How can a nanobody grip helices whose exposed surface mixes oily side chains with charged ones? Nonpolar groups gain from being shielded from water, while charged groups are costly to cover unless they find a partner. That is the problem posed by this site on a TPR-repeat protein from the Parcubacteria group.

Target sequence: MEHESTKEAIALNDKGNALYQLGNYQEAIKAYNEALKIDPKSVIVLNNKGNALRRMCCYMEMLEVCVEVINIDENNETARRNMAIAMPHLT

Starting nanobody: EVQLVESGGGLVQAGGSLRLSCVASGIELDNRIHAWYRQPPGNERDWVATIGRTTPELADSVKGRFTVSRDNAKNTLYLQMNSLEPEDTATYYCWDFDYKIWGQGTLVTVSS

A model of the two together, with the target as the first chain:
């Protein structure tokens, strides 16, 4: 059961990554959100969603994703760096 | 009512130091995310520092000169500013992530 849910979340994350590489960032985020419904604490998927939000210049939403990662993994270097990227754009 | 109130600004000579305070009311700081920004005269608001659950982050322009800290017993954020330069002249604001609110600001003027 855990293996089946893990496989499904990975597949949805892979779909998101493929859409991201095509530049379809809104659709990538939808796929990542579906993956997160299955695995809400996936740091990998959350960080991928954050990258898509950055590409769309959605910095407040990007920061919210970074905070979610930090709440799961306080020492996550990717999220800390992404927060530092987002903060200068908030006004 | 949730409020952030900055204080400690003033006129200081280049090379000097100031400590700014941001007192929160209506919320508890705990380990929640807060930031310092500054707005130089005639310019856009710039990020200065972030404090929260992780090690504080500072903008490259202030690293080694500024530090940020928090005293939860006093519900107060601090920005310690050392080795001040005229380019540090700005109105300094604190910011709360959860409520998306700003303080009213405190003016720092650094003279040559």
């Amino acid at each position: 059961m855990e293996h089946e849910s893990t496989k499904e979340a990975i597949a949805l994350n892979d779909k998101g990554n493929a859409l991201y590489q095509l530049g379809n960032y809104q659709e990538a985020i939808k796929a990542y959100n579906e993956a997160l419904k299955i695995d809400p604490k996936s740091v990998i998927v959350l960080n991928n969603k954050g990258n898509a939000l950055r590409r769309m210049c959605c910095y407040m939403e990007m920061l919210e994703v970074c905070v979610e990662v930090i709440n799961i993994d306080e020492n996550n270097e990717t999220a800390r760096r992404n927060m530092a990227i987002a903060m200068p754009h908030l006004t | 009512e949730v409020q952030l109130v900055e204080s400690g600004g003033g006129l200081v000579q280049a090379g000097g130091s100031l400590r700014l305070s941001c007192v929160a009311s209506g919320i508890e700081l705990d380990n929640r995310i807060h930031a310092w920004y500054r707005q130089p005269p005639g310019n856009e608001r710039d990020w200065v520092a972030t404090i929260g659950r992780t090690t504080p982050e500072l903008a490259d322009s202030v690293k080694g000169r500024f530090t940020v800290s928090r005293d939860n017993a006093k519900n107060t954020l601090y920005l310690q500013m050392n080795s001040l330069e005229p380019e540090d002249t700005a109105t300094y604001y604190c910011w709360d992530f959860d409520y998306k609110i700003w303080g009213q600001g405190t003016l720092v003027t650094v003279s040559s």

All structures and outcomes here come from computer prediction, with no laboratory measurement. Residues are numbered sequentially along each chain, not by an antibody scheme. Those named from M60 through T91 belong to the target, and all others to the binder. Each trial is compared with the running best, initially the starting design.

## Trial 1: position 97

What does F97→W do in the binder's CDR3 loop? It underperforms in silico. F97 rests against the target's L63, E64 and V67, and tryptophan keeps these while reaching M60. However, T54 loses I70, W95 loses L63 and K100 loses M60, suggesting that the larger ring disturbs its neighbours' fit. F97 stays.

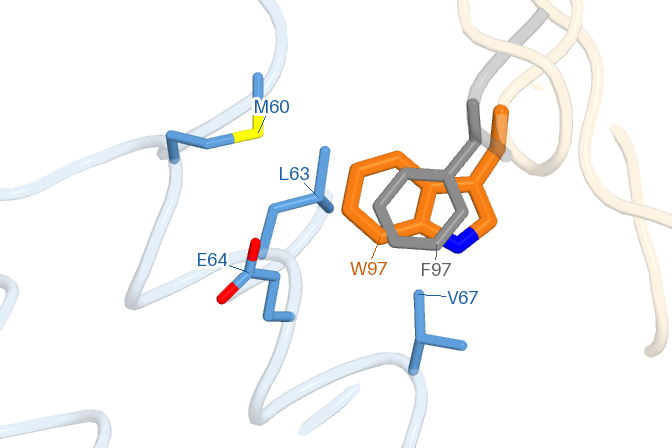
F97→W beside target M60, L63, E64 and V67, with the old side chain gray, the new one orange and target residues blue. Here and below, any dashes link polar atoms that lie close in one sampled model; a bond that most other predictions lack is treated as absent in the text.

## Trial 2: position 97

How does F97→P fare? It scores far below the running best, and the model finds no reliable binding arrangement. Proline removes the ring that covers target L63 and V67 and constrains the backbone, either of which could be responsible.

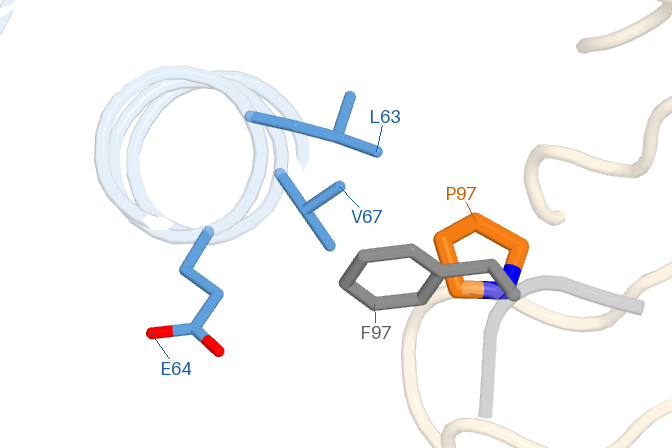
F97→P with target L63, E64 and V67.

## Trial 3: position 35

What follows from A35→W in CDR1? The result is a large predicted loss. Alanine only grazes the target's M87, and with tryptophan the complex cannot be placed with confidence. The space there may be too small for so bulky a group.

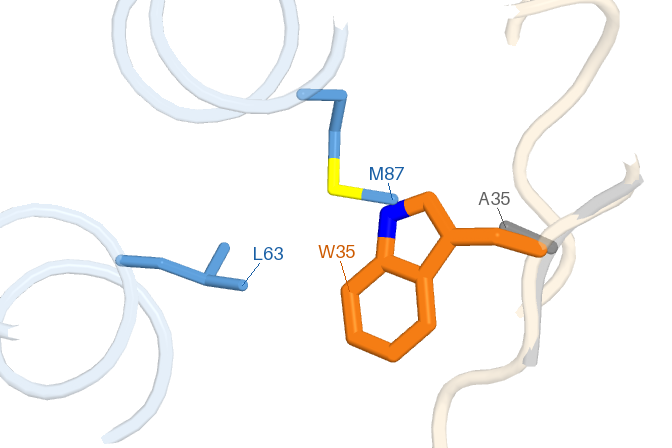
A35→W laid onto the earlier design's pose, near target L63 and M87.

## Trial 4: positions 50 and 97

What happens when T50→E in CDR2 accompanies F97→Y? The pair underperforms badly in silico, with no dependable pose. T50 lies against the target's M87, so glutamate may put an unpaired charge on a nonpolar surface, though this trial alone cannot separate the mutations.

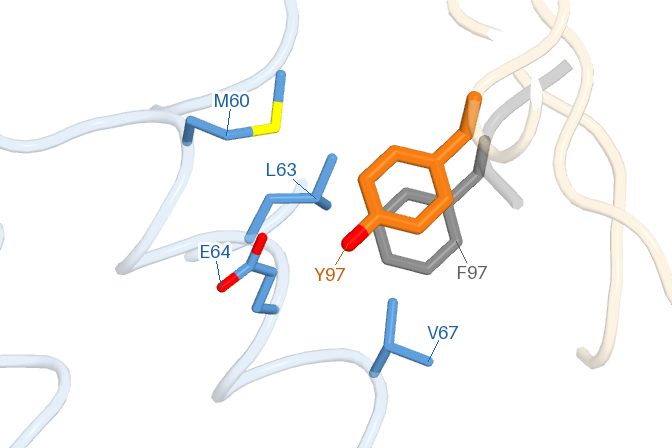
F97→Y with target M60, L63, E64 and V67.

## Trial 5: positions 54 and 97

How does F97→Y do alongside T54→V in CDR2? The design scores level with the running best and is not kept. Tyrosine retains phenylalanine's contacts, while valine keeps target I70 and R80 but lets go of E74. R53 gains a hydrogen bond to N71, and K100 loses its salt bridge to E64. Since tyrosine is tolerated here, glutamate is the likelier cause of the previous loss.

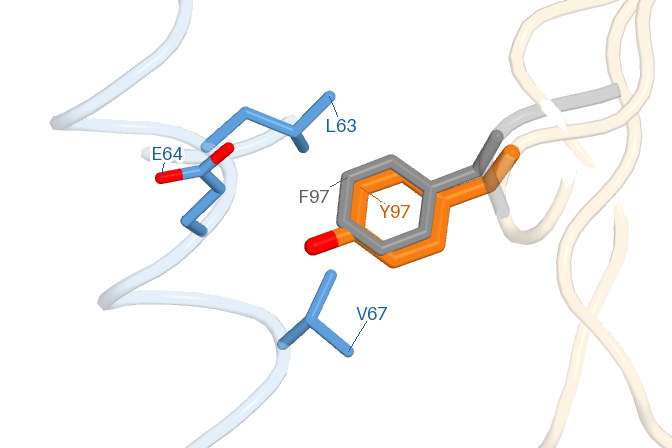
F97→Y among target L63, E64 and V67.

## Trial 6: positions 52 and 97

What comes of combining G52→V in CDR2 with F97→Y? This is a predicted gain, and both mutations enter the running best. Glycine has no steady contact, whereas valine meets the target's M83. Tyrosine covers L63 and V67 but leaves E64. W47 picks up A84 and T55 picks up R80, while R53 and T54 lose I70 and E57 loses its salt bridge to R80. Added nonpolar packing may help, but neither mutation can be credited alone.

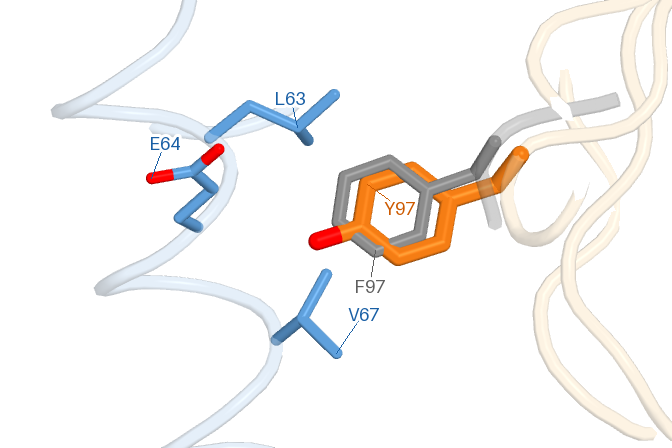
F97→Y next to target L63, E64 and V67.

## Trial 7: positions 55 and 97

How do T55→W in CDR2 and Y97→R perform together? They score below the running best. Tryptophan extends from target R80 to I70 and M83, and arginine forms a salt bridge with E64 but abandons L63 and V67. Despite other new contacts, the lost nonpolar cover may outweigh the charge pair, or tryptophan may fit poorly.

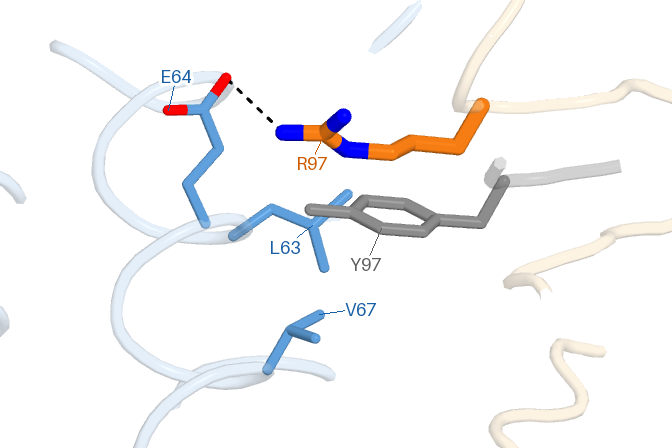
Y97→R with target L63, E64 and V67.

## Trial 8: position 52

What is the effect of V52→S? The prediction is essentially unchanged, and valine stays. Serine gives up the contact with target M83, so that contact seems inessential and is unlikely to explain the gain in trial 6 by itself.

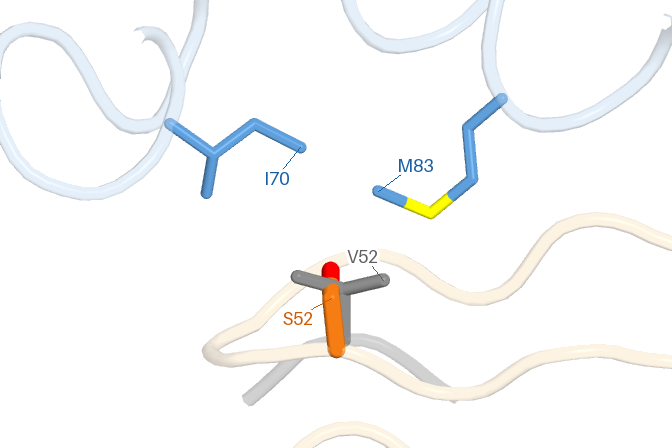
V52→S near target I70 and M83.

## Trial 9: positions 55 and 97

Where do T55→V and Y97→L leave the design? It ties in silico, and neither is carried forward. Valine adds target I70 and E74 to the R80 contact. Leucine holds L63 and trades V67 for M60, while binder V52 takes up V67. With this partner mutation, an aliphatic side chain apparently substitutes for the ring.

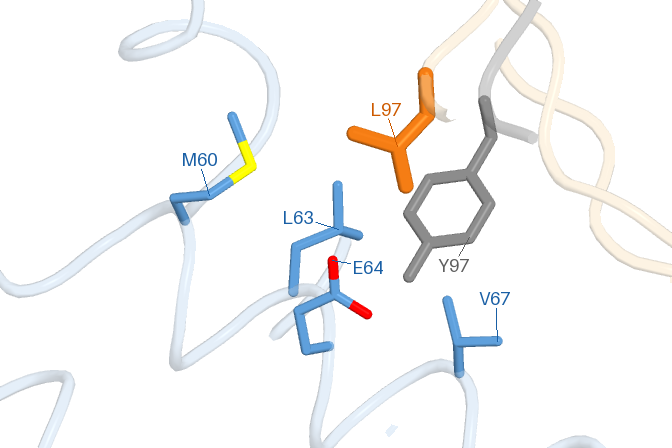
Y97→L with target M60, L63, E64 and V67.

## Trial 10: position 53

How does R53→N in CDR2 compare? It scores about the same, so arginine remains. The salt bridge to target E74 becomes a hydrogen bond, and W47 loses A84. A neutral polar partner appears to serve this glutamate about as well as a charged one.

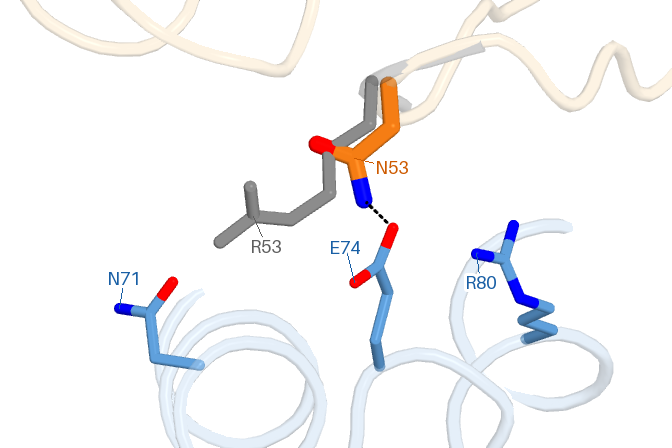
R53→N near target N71, E74 and R80.

## Trial 11: position 50

What does T50→W bring? It brings a predicted loss. Threonine touches only the target's M87, while tryptophan also reaches L63 and M83. Binder V52 loses M83, which hints at crowding, but the contacts do not fully explain the result.

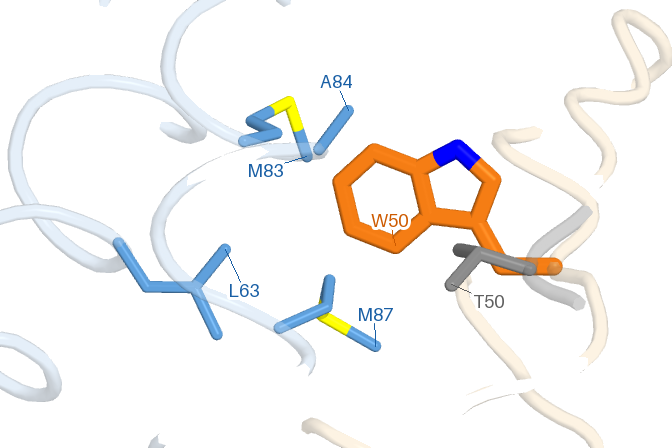
T50→W with target L63, M83, A84 and M87.

## Trial 12: positions 35 and 57

How does the design respond to A35→R with E57→S in CDR2? It falls far below the running best in silico, and no trustworthy pose emerges. E57 has no stable contact beforehand, and A35 just brushes target M87. As with tryptophan, excess bulk at position 35 is a plausible cause, though serine may contribute.

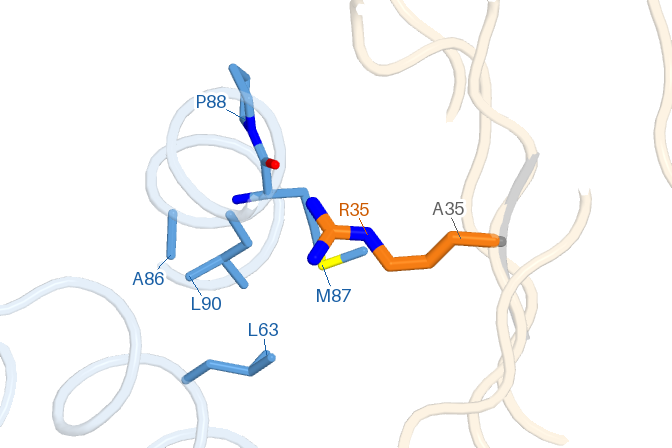
A35→R laid onto the earlier design's pose, near target L63, A86, M87, P88 and L90.

## Trial 13: position 50

What happens with T50→I? It outperforms the running best in silico and replaces it. Isoleucine keeps target M87 and adds M83. Framework Y37 now touches L90 and hydrogen-bonds to its backbone, and the P56 backbone bonds to R80, although R53 loses its packing against E74. Isoleucine is branched like threonine but wholly nonpolar, so it probably suits the methionines without the bulk of tryptophan.

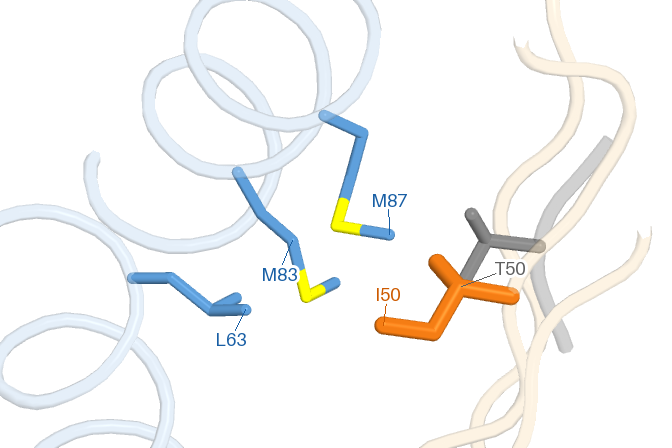
T50→I with target L63, M83 and M87.

## Trial 14: positions 56 and 57

What do P56→S and E57→D do in CDR2? They cause a large predicted loss. In the running best, E57 again forms a salt bridge with target R80 and also lies against M83, whereas the shorter aspartate only skims R80 and A84. Serine preserves the backbone bond to R80, and new contacts from T54 and Y97 do not compensate. Lost reach, lost proline rigidity or both may be responsible.

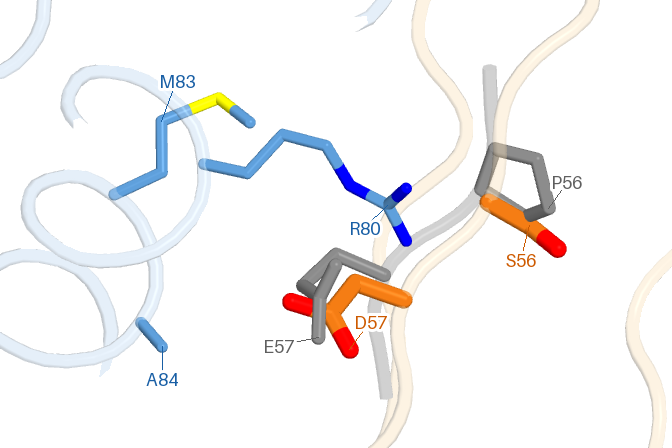
E57→D and P56→S near target R80, M83 and A84.

## Trial 15: positions 33 and 55

How do I33→V in CDR1 and T55→M fare? The pair scores above the running best, and both are carried forward. Valine keeps isoleucine's contact with target V67. Methionine adds I70 and E74 to threonine's R80 contact, perhaps because its flexible chain can follow their nonpolar portions. V52 also gains V67, W95 gains M60, and T54 hydrogen-bonds to E74. Neither mutation is tested alone, so the credit is shared.

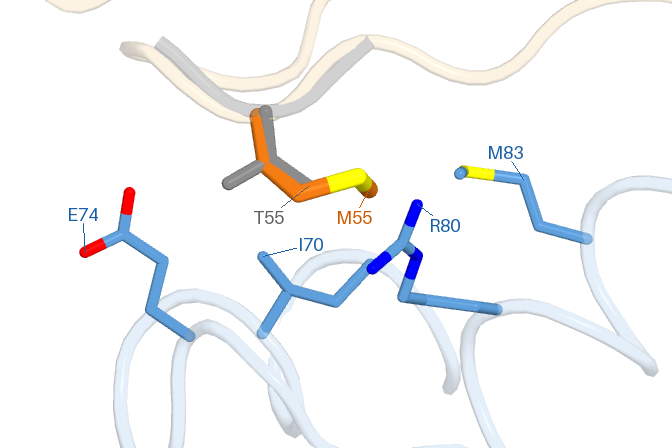
T55→M with target I70, E74, R80 and M83.

## Trial 16: position 54

What changes with T54→S? The predicted outcome hardly moves, and threonine stays. Its hydrogen bond to target E74 dwindles to a glancing contact with serine, suggesting that little depends on this bond.

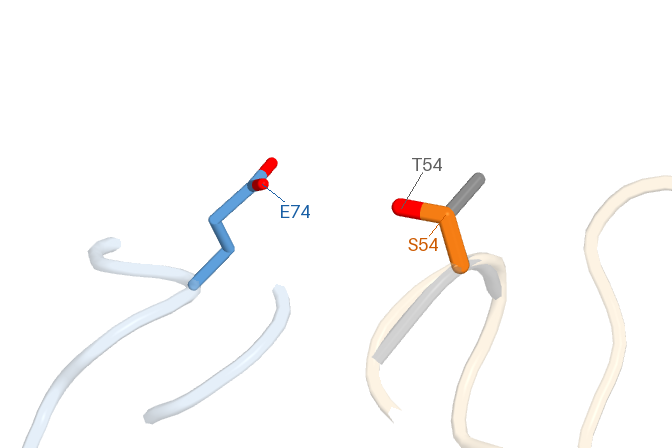
T54→S beside target E74.

## Trial 17: positions 54 and 100

What about T54→S together with K100→Q in CDR3? The pair scores on a par with the running best and is not adopted. This time serine keeps the hydrogen bond to target E74, and glutamine rests on M60 as lysine does. The positive charge at position 100 seems dispensable here.

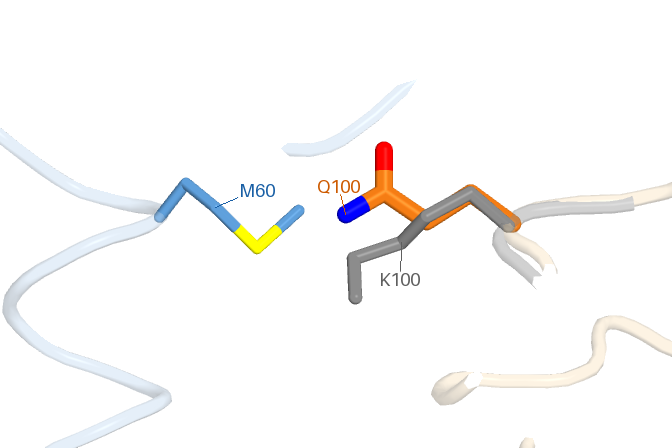
K100→Q beside target M60.

## The resulting design

The overall best comes from trial 15 and carries I33→V, T50→I, G52→V, T55→M and F97→Y. It scores far above the starting design, with a confidently predicted interface.

Final sequence: EVQLVESGGGLVQAGGSLRLSCVASGIELDNRVHAWYRQPPGNERDWVAIIVRTMPELADSVKGRFTVSRDNAKNTLYLQMNSLEPEDTATYYCWDYDYKIWGQGTLVTVSS

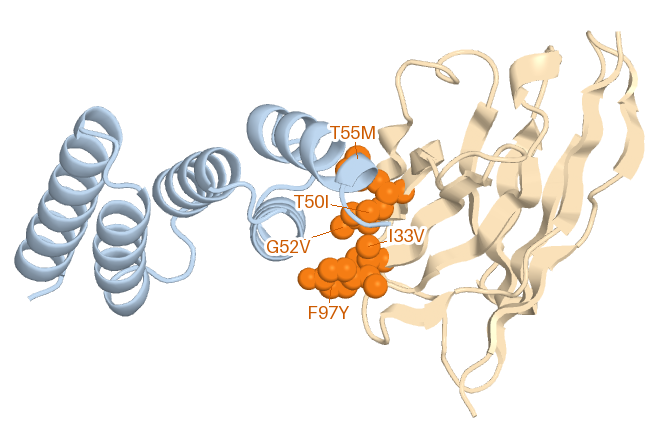
The whole final complex, with the target pale blue, the binder pale orange and side chains that differ from the start as orange spheres.

## What does this target want from a binder?

The predictions favor well-fitted nonpolar cover over the target's helices. Binder Y37, W47 and I50 surround target M87, with Y37 also bonding to the backbone of M87 and L90. W95 and Y97 cover L63, while V33, V52 and Y97 meet V67. A medium, branched nonpolar residue at position 50 is the only mutation to give a predicted gain alone. Position 97 accepts phenylalanine, tyrosine or, in the pairing tried, leucine.

Around the target's charges, the favored design has methionine at 55 spanning I70, E74 and R80, and proline at 56 followed by a glutamate long enough to reach R80. Positions 52, 53, 54 and 100 tolerate the neutral polar replacements tried.

The predictions argue against large residues at 35, tryptophan at 50 or 97, and proline at 97. Less certainly, because these come in pairs, they disfavor charge at 50 or 97 and shortening E57. Extra contacts alone do not ensure a predicted gain: size and fit appear to count for more.